# Mutations in a nanobody designed against a Jiangella transcriptional regulator

The target is a DNA-binding transcriptional regulator from Jiangella with an XRE-family helix-turn-helix domain, and the sequence used may cover only part of the protein.

Target: MVSAAEHPEWKRGEQIYLRERDAPWRVDEVYKDTGAFVRLSRVEPDGGVGRLRVRIEVLRAYMRAISRPQPERGVQGEFGYRLRATRVGRDISQSELAPLAGLHWTALGHIEAGRRNTSLRVLYDLADALDVAPSELLP

Starting nanobody: DVQLQASGGGSVQAGGSLRLSCVASQNGISFYTMGWYRQVPGSQRERVALIEGIFETYAGSVEGRFTISRDNAKNSIYLQMNNLKPEDSAVYYCRAPNRGEYWGQGTQVTVSS

The predicted pose of the binder on its target:
Amino acid sequence: MVSAAEHPEWKRGEQIYLRERDAPWRVDEVYKDTGAFVRLSRVEPDGGVGRLRVRIEVLRAYMRAISRPQPERGVQGEFGYRLRATRVGRDISQSELAPLAGLHWTALGHIEAGRRNTSLRVLYDLADALDVAPSELLP
Amino acid sequence: DVQLQASGGGSVQAGGSLRLSCVASQNGISFYTMGWYRQVPGSQRERVALIEGIFETYAGSVEGRFTISRDNAKNSIYLQMNNLKPEDSAVYYCRAPNRGEYWGQGTQVTVSS
């Protein structure tokens, strides 16, 4: 049972950003029954409609995980943010991802925070482990 | 290429339900984008559902009726199809779209009115 104090409210019609600098998603519905989820939509550049479904507790954890104080954004900061958002969206922990790129999870944490640079080899290994093109991680 | 085998198709009357299964031959699909696609003879394959980590995407024609899910312990993905309609009749395929062009034989779903 999840307490009401820990259940953030999203309201129909509200806009949310799943990633900074991306177009926002509109909250179409919030279902609070068993298996509570949010349905999201947005108009894509081609005129079609993108639609997503995500469980409320999972979306809450995602939004918390990508929420950061205002840091210096530089190239390393932008890369770290995109990497973290992608990793959390794929539902993979730092301890699960880091070994796939030959890293300790604390090093991955520093990279995600923008405090540590990364090599081209590590970039490609991370992208492959996350099942995305490397360009998804580059600012 | 990730090789995947779809199963669970069959014949049902309109309004019925079916659950499709897809098992990967290789380990470690836990973090891959996975999807269900379908094809009616003479038409192009269309994407029916996609699962990308915590996010699920559905074609508008199946929204609210179909549910994609993943069971990493069984190295499998599923498609629960409820309230089936004759226009859902097709060969269904599962695929890891970022991991090659393997389609396999698919599984036939036939919905009669």

The target site has a hydrophobic stretch (L18, L52, V54, V58 and Y62) and several strand arginines (R39, R51 and R53). It continues over a helix end and loop (V88 to I92), helical L100, and an acidic helix end and loop (D128 to D131). The nanobody, our binder, meets it with all three complementarity-determining regions (CDRs) and its framework residue E63. Numbering is sequential along each chain, with no antibody scheme. All structures and outcomes here are computed predictions, with no binding measurements behind them.

Mutant 1. G53→E, in the binder's CDR2, is predicted to be very damaging relative to the starting design. The glycine only grazes target G89 and R90, and with glutamate the binder cannot be placed reliably. Glycine has no side chain and allows backbone angles that other residues resist, so glutamate may crowd the helix end or distort the loop.

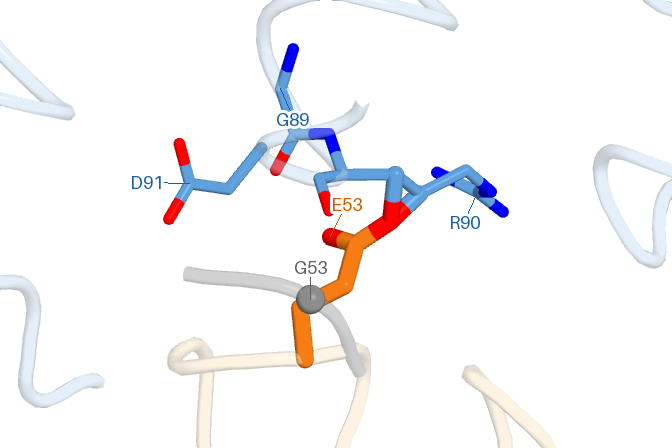
Binder G53→E near target G89, R90 and D91, with the old side chain gray, the new one orange and target residues blue. These views use one predicted model apiece and draw its polar contacts as dashes; only those that persist from model to model count as bonds in the text.

Mutant 2. G53→T also has a strongly negative predicted effect. Threonine is smaller than glutamate and uncharged, yet again no dependable complex emerges. Charge alone is therefore an unlikely explanation, while a need for glycine's small size or backbone freedom fits both results.

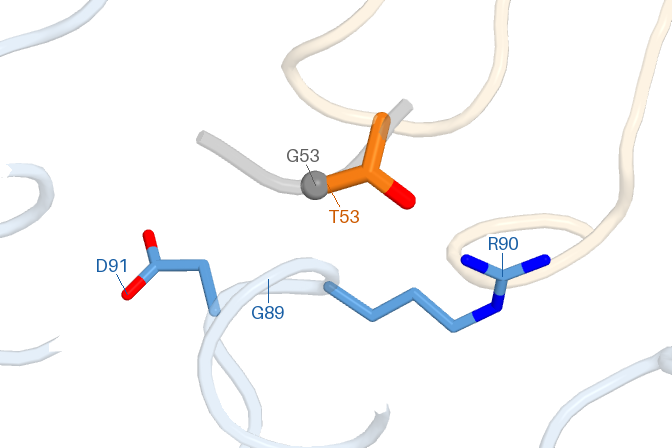
Binder G53→T near target G89, R90 and D91.

Mutant 3. R99→H, in CDR3, makes the nanobody far less likely to bind, by the model. The arginine forms salt bridges with target D128 and D131 and a hydrogen bond to the D128 backbone. With histidine, the binding arrangement becomes uncertain. Being shorter and mostly uncharged at neutral pH, it probably cannot span these acids as arginine does.

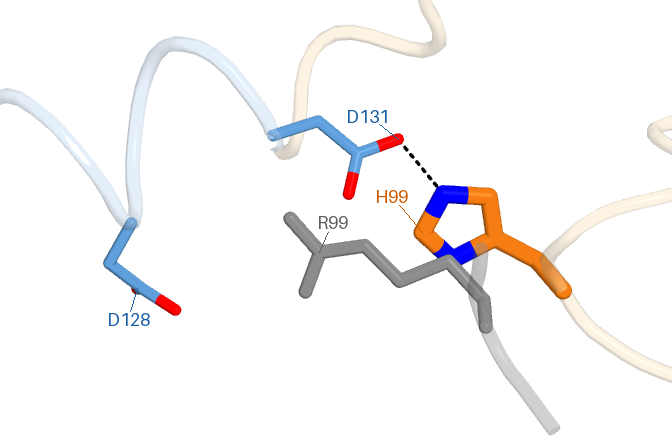
Binder R99→H beside target D128 and D131.

Mutant 4. R99→E is predicted to be very harmful. A negative charge replaces the positive one that pairs with target D128 and D131, and the model finds no convincing placement. Repulsion plausibly adds to the loss of the salt bridges, although histidine suggests that losing arginine is costly enough by itself.

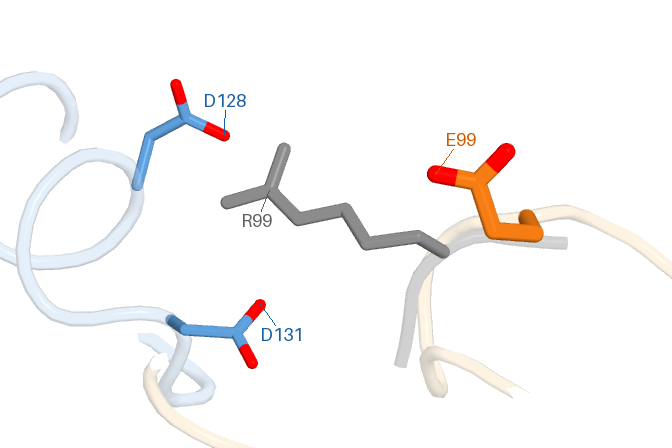
Binder R99→E, overlaid on the earlier pose, beside target D128 and D131.

Mutant 5. I54→F in CDR2 and N98→R in CDR3 together have a large negative predicted effect. Binder I54 nestles against target V54, V58, Y62, G89 and D91, and its backbone hydrogen-bonds to that of G89. Binder N98 hydrogen-bonds to both the side chain and the backbone of target D131. The bulkier replacements may overfill these spaces, but the mutant has no trustworthy pose, and their effects cannot be separated.

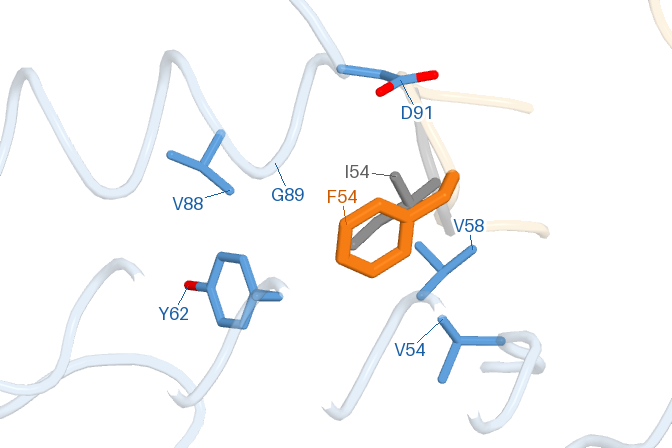
Binder I54→F, overlaid on the earlier pose, among target V54, V58, Y62, V88, G89 and D91.

Mutant 6. F31→R in CDR1 with Y58→M in CDR2 is predicted to be advantageous, and this becomes the best design so far. Binder F31 simply rests on target I92. Arginine keeps that contact, reaches target L100 and hydrogen-bonds to the backbone of target A129, while its own backbone bonds to target R90. Its long hydrocarbon stem and polar tip seem suited to this mixed surface. Meanwhile, binder M58 gives up the tyrosine's packing on target R53 and only brushes target R51, and binder E56 gains a salt bridge with target R53. Either mutation could account for the gain, and both are carried forward.

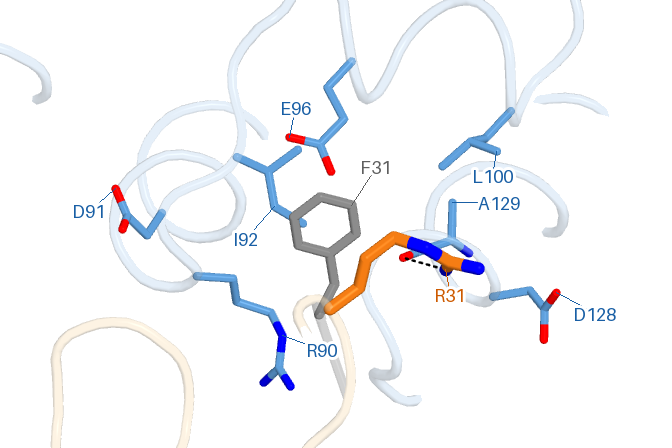
Binder F31→R among target residues including R90, I92, L100 and A129.

Mutant 7. E52→P, in CDR2, is predicted to be very damaging compared with mutant 6. The glutamate makes only glancing contact with target G89 and R90, so lost contacts hardly explain why the complex becomes uncertain. Proline restricts the backbone and lacks an amide hydrogen, which may disturb the entry into the CDR2 loop.

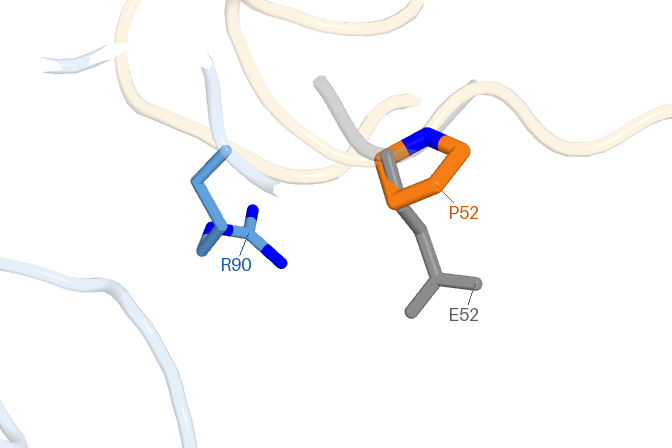
Binder E52→P, overlaid on the earlier pose, near target R90.

Mutant 8. With G53→L and F55→Y, the nanobody is much less likely to bind, by the model. Binder F55 lies against target L18, L52, V54 and Y62, a greasy surface where tyrosine's hydroxyl might lack a partner. No reliable pose is found to check this. Given mutants 1 and 2, replacing the glycine beside target G89 and R90 could be sufficient explanation.

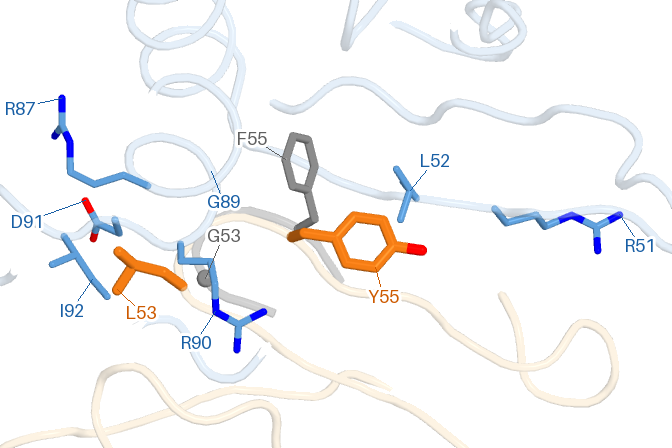
Binder G53→L and F55→Y, overlaid on the earlier pose, near target residues including L52, G89, R90 and D91.

Mutant 9. For S30→D, in CDR1, the predicted effect is strongly negative. The serine has no consistent contact with the target, and the mutant has no well-defined placement, so the contacts do not explain the result. One possibility is that the added negative charge is unwelcome near target E96.

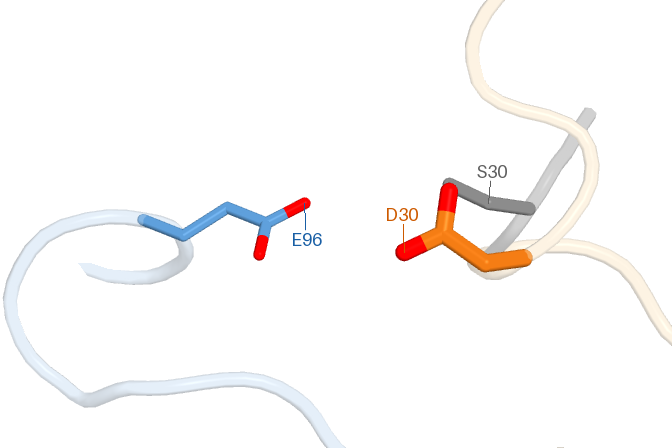
Binder S30→D, overlaid on the earlier pose, with target E96.

Mutant 10. T33→S in CDR1 with F55→L in CDR2 is predicted to be very harmful. Serine keeps the threonine's backbone hydrogen bond to target D131 but loses the bond to target R90. Leucine retains target L52 and picks up W25, while leaving L18, V54 and Y62. Elsewhere, binder R31 loses its bond to target R90, and binder I54 no longer packs against target G89 and D91, though binder E63 gains contact with target R51. These conservative-looking mutations appear jointly to loosen the hold on the helix end.

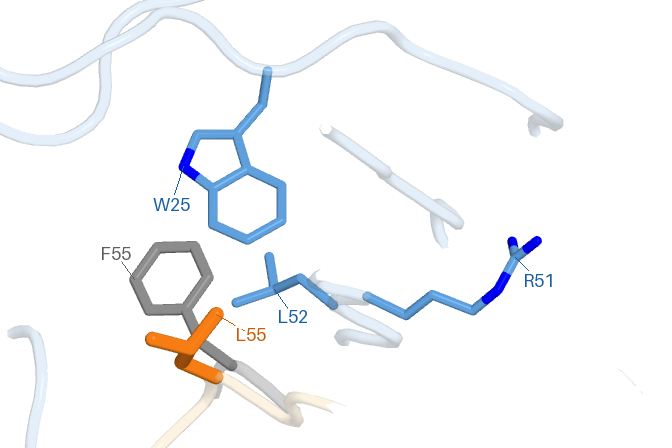
Binder F55→L near target W25, R51 and L52, with the old binder overlaid on the new pose.

Mutant 11. R31→G and R99→G together are predicted to be severely damaging. They remove the binder side chains that reach target I92, L100 and A129 and bridge target D128 and D131, and the model no longer settles on a complex. Lost contacts and floppier loops may both contribute, in unknown shares.

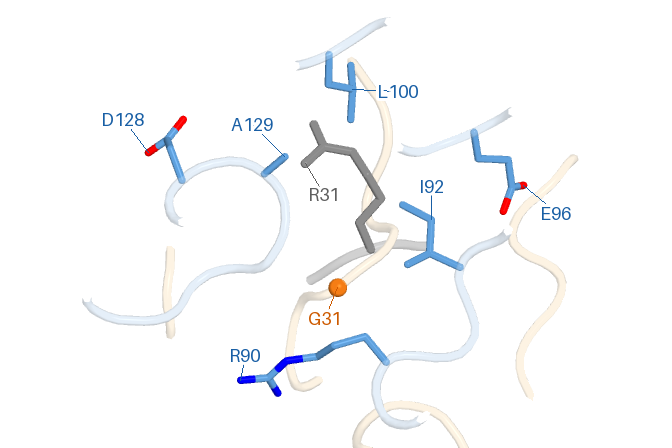
Binder R31→G among target residues including R90, I92, L100 and A129.

Mutant 12. R99→I leaves the nanobody far less likely to bind, by the model. Isoleucine just grazes target D131, and the salt bridges and the hydrogen bond to target D128 are gone. Binder R31 also loses its backbone bond to target R90. Taken with histidine and glutamate, this suggests that the acidic patch needs a long, positively charged partner.

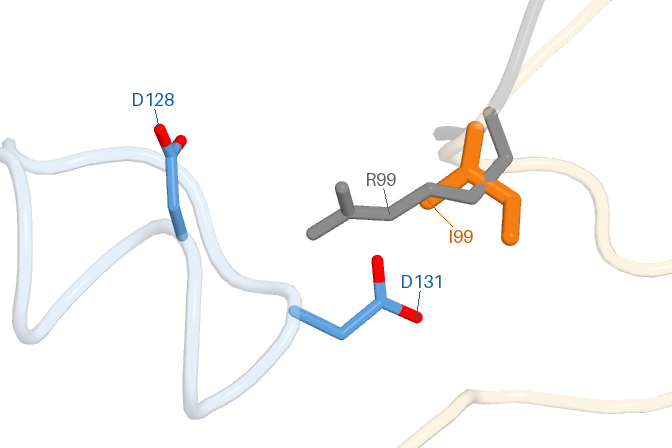
Binder R99→I beside target D128 and D131.

Mutant 13. E52→W has a positive predicted effect and joins R31 and M58 in the best design so far. Where glutamate only skims target G89 and R90, tryptophan packs against target L52 and R90. Its broad ring probably fills the space between them, and aromatic faces suit both leucine and arginine. Binder F55 trades contact with target Y62 for G89. The salt bridge between binder E56 and target R53 disappears, so a design can improve while giving up an attractive interaction.

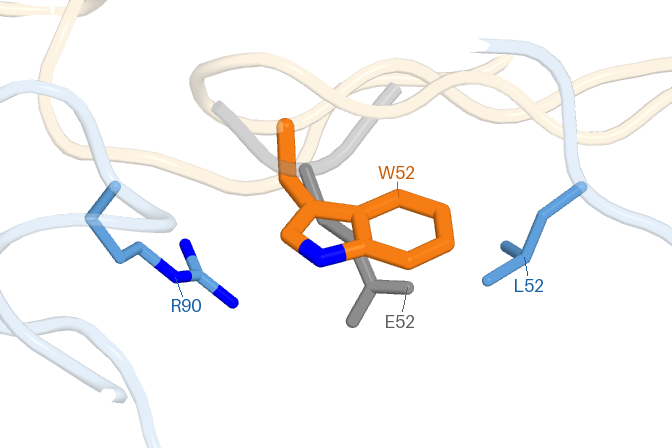
Binder E52→W beside target L52 and R90.

Mutant 14. F55→N is predicted to be very harmful relative to mutant 13. The binder's phenylalanine covers target L18, L52, V54 and G89, whereas the asparagine mutant cannot be positioned with confidence. A small polar amide is probably a poor substitute for a ring on this hydrophobic surface.

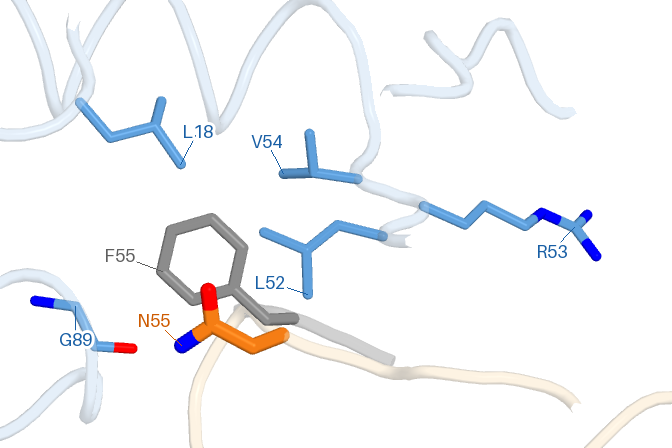
Binder F55→N, overlaid on the earlier pose, among target L18, L52, R53, V54 and G89.

Mutant 15. I54→T with F55→Y has a negative predicted effect. The pose shifts: binder T54 leaves the isoleucine's hydrophobic seat to pack and hydrogen-bond with target R53, and binder Y55 rests on target W25 and L52. New hydrogen bonds link binder T33, E56 and T57 to target D131, R51 and V49, respectively, but binder R31 loses its contacts with target R90, I92 and A129. The added bonds apparently do not repay what the move costs.

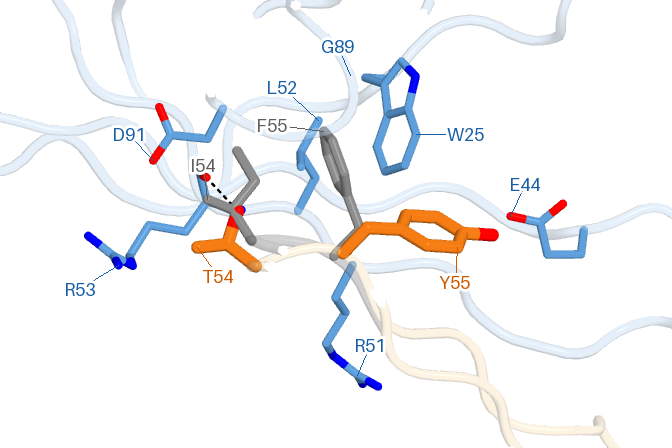
Binder I54→T and F55→Y near target residues including W25, L52, R53 and G89, with the old binder overlaid on the new pose.

Mutant 16. S30→G is predicted to be tolerated, with essentially no change, so the best design so far keeps serine. Serine has no steady partner, and glycine lightly touches target R90. Binder E56 regains its salt bridge with target R53 without evident benefit. The serine side chain thus seems dispensable, and the trouble in mutant 9 probably comes from what aspartate adds.

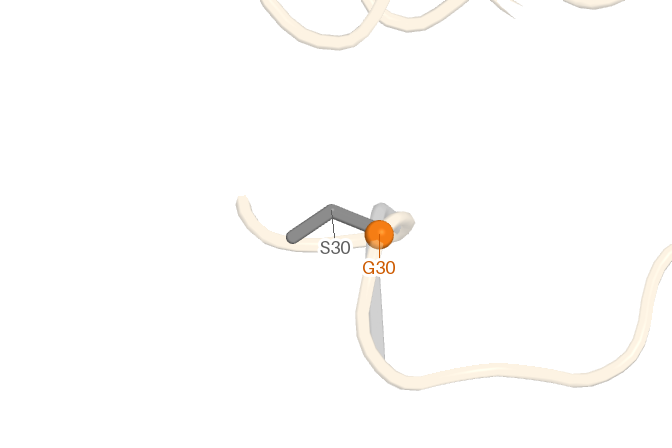
Binder S30→G, with no target residue close enough to be drawn.

Mutant 17. G53→L with I54→A is predicted to be highly damaging, and no credible pose remains. Leucine adds bulk where glycine skims target G89, R90 and D91, while alanine removes most of the side chain that meets target V54, V58 and Y62. Either could matter, but every mutant lacking binder G53 fares much worse.

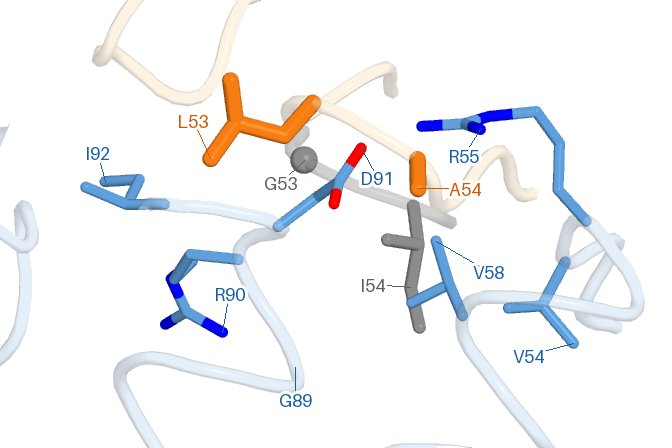
Binder G53→L and I54→A among target residues including V54, V58, G89, R90 and D91.

The best design overall is mutant 13, carrying F31→R, E52→W and Y58→M. By the model, it is far more likely to bind than the starting nanobody, and its interface is predicted with confidence.

Final nanobody: DVQLQASGGGSVQAGGSLRLSCVASQNGISRYTMGWYRQVPGSQRERVALIWGIFETMAGSVEGRFTISRDNAKNSIYLQMNNLKPEDSAVYYCRAPNRGEYWGQGTQVTVSS

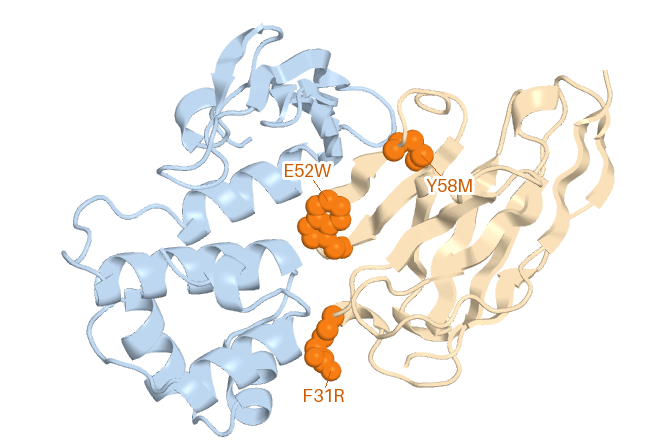
The whole final complex, with the target pale blue, the binder pale orange and the side chains that differ from the start as orange spheres.

Against this target, the predictions favor a binder that joins hydrophobic packing by CDR2 to polar anchoring by CDR1 and CDR3. In CDR2, that means a large aromatic at 52, glycine at 53, and isoleucine and phenylalanine at 54 and 55 to cover the surface around target L52, V54 and G89. In CDR3, they favor arginine at 99, facing target D128 and D131. Binder R31, T33 and N98 supply hydrogen bonds to target R90, A129 and D131, although these positions, like 54 and 58, are only changed alongside others, so their individual preferences are less certain.

The predictions argue against adding a side chain at binder position 53, proline at 52, aspartate at 30, a small polar residue at 55, and neutral or acidic residues at 99. They favor filling space at loosely fitting positions while keeping the existing hydrophobic contacts and the arginine on the acidic patch in place.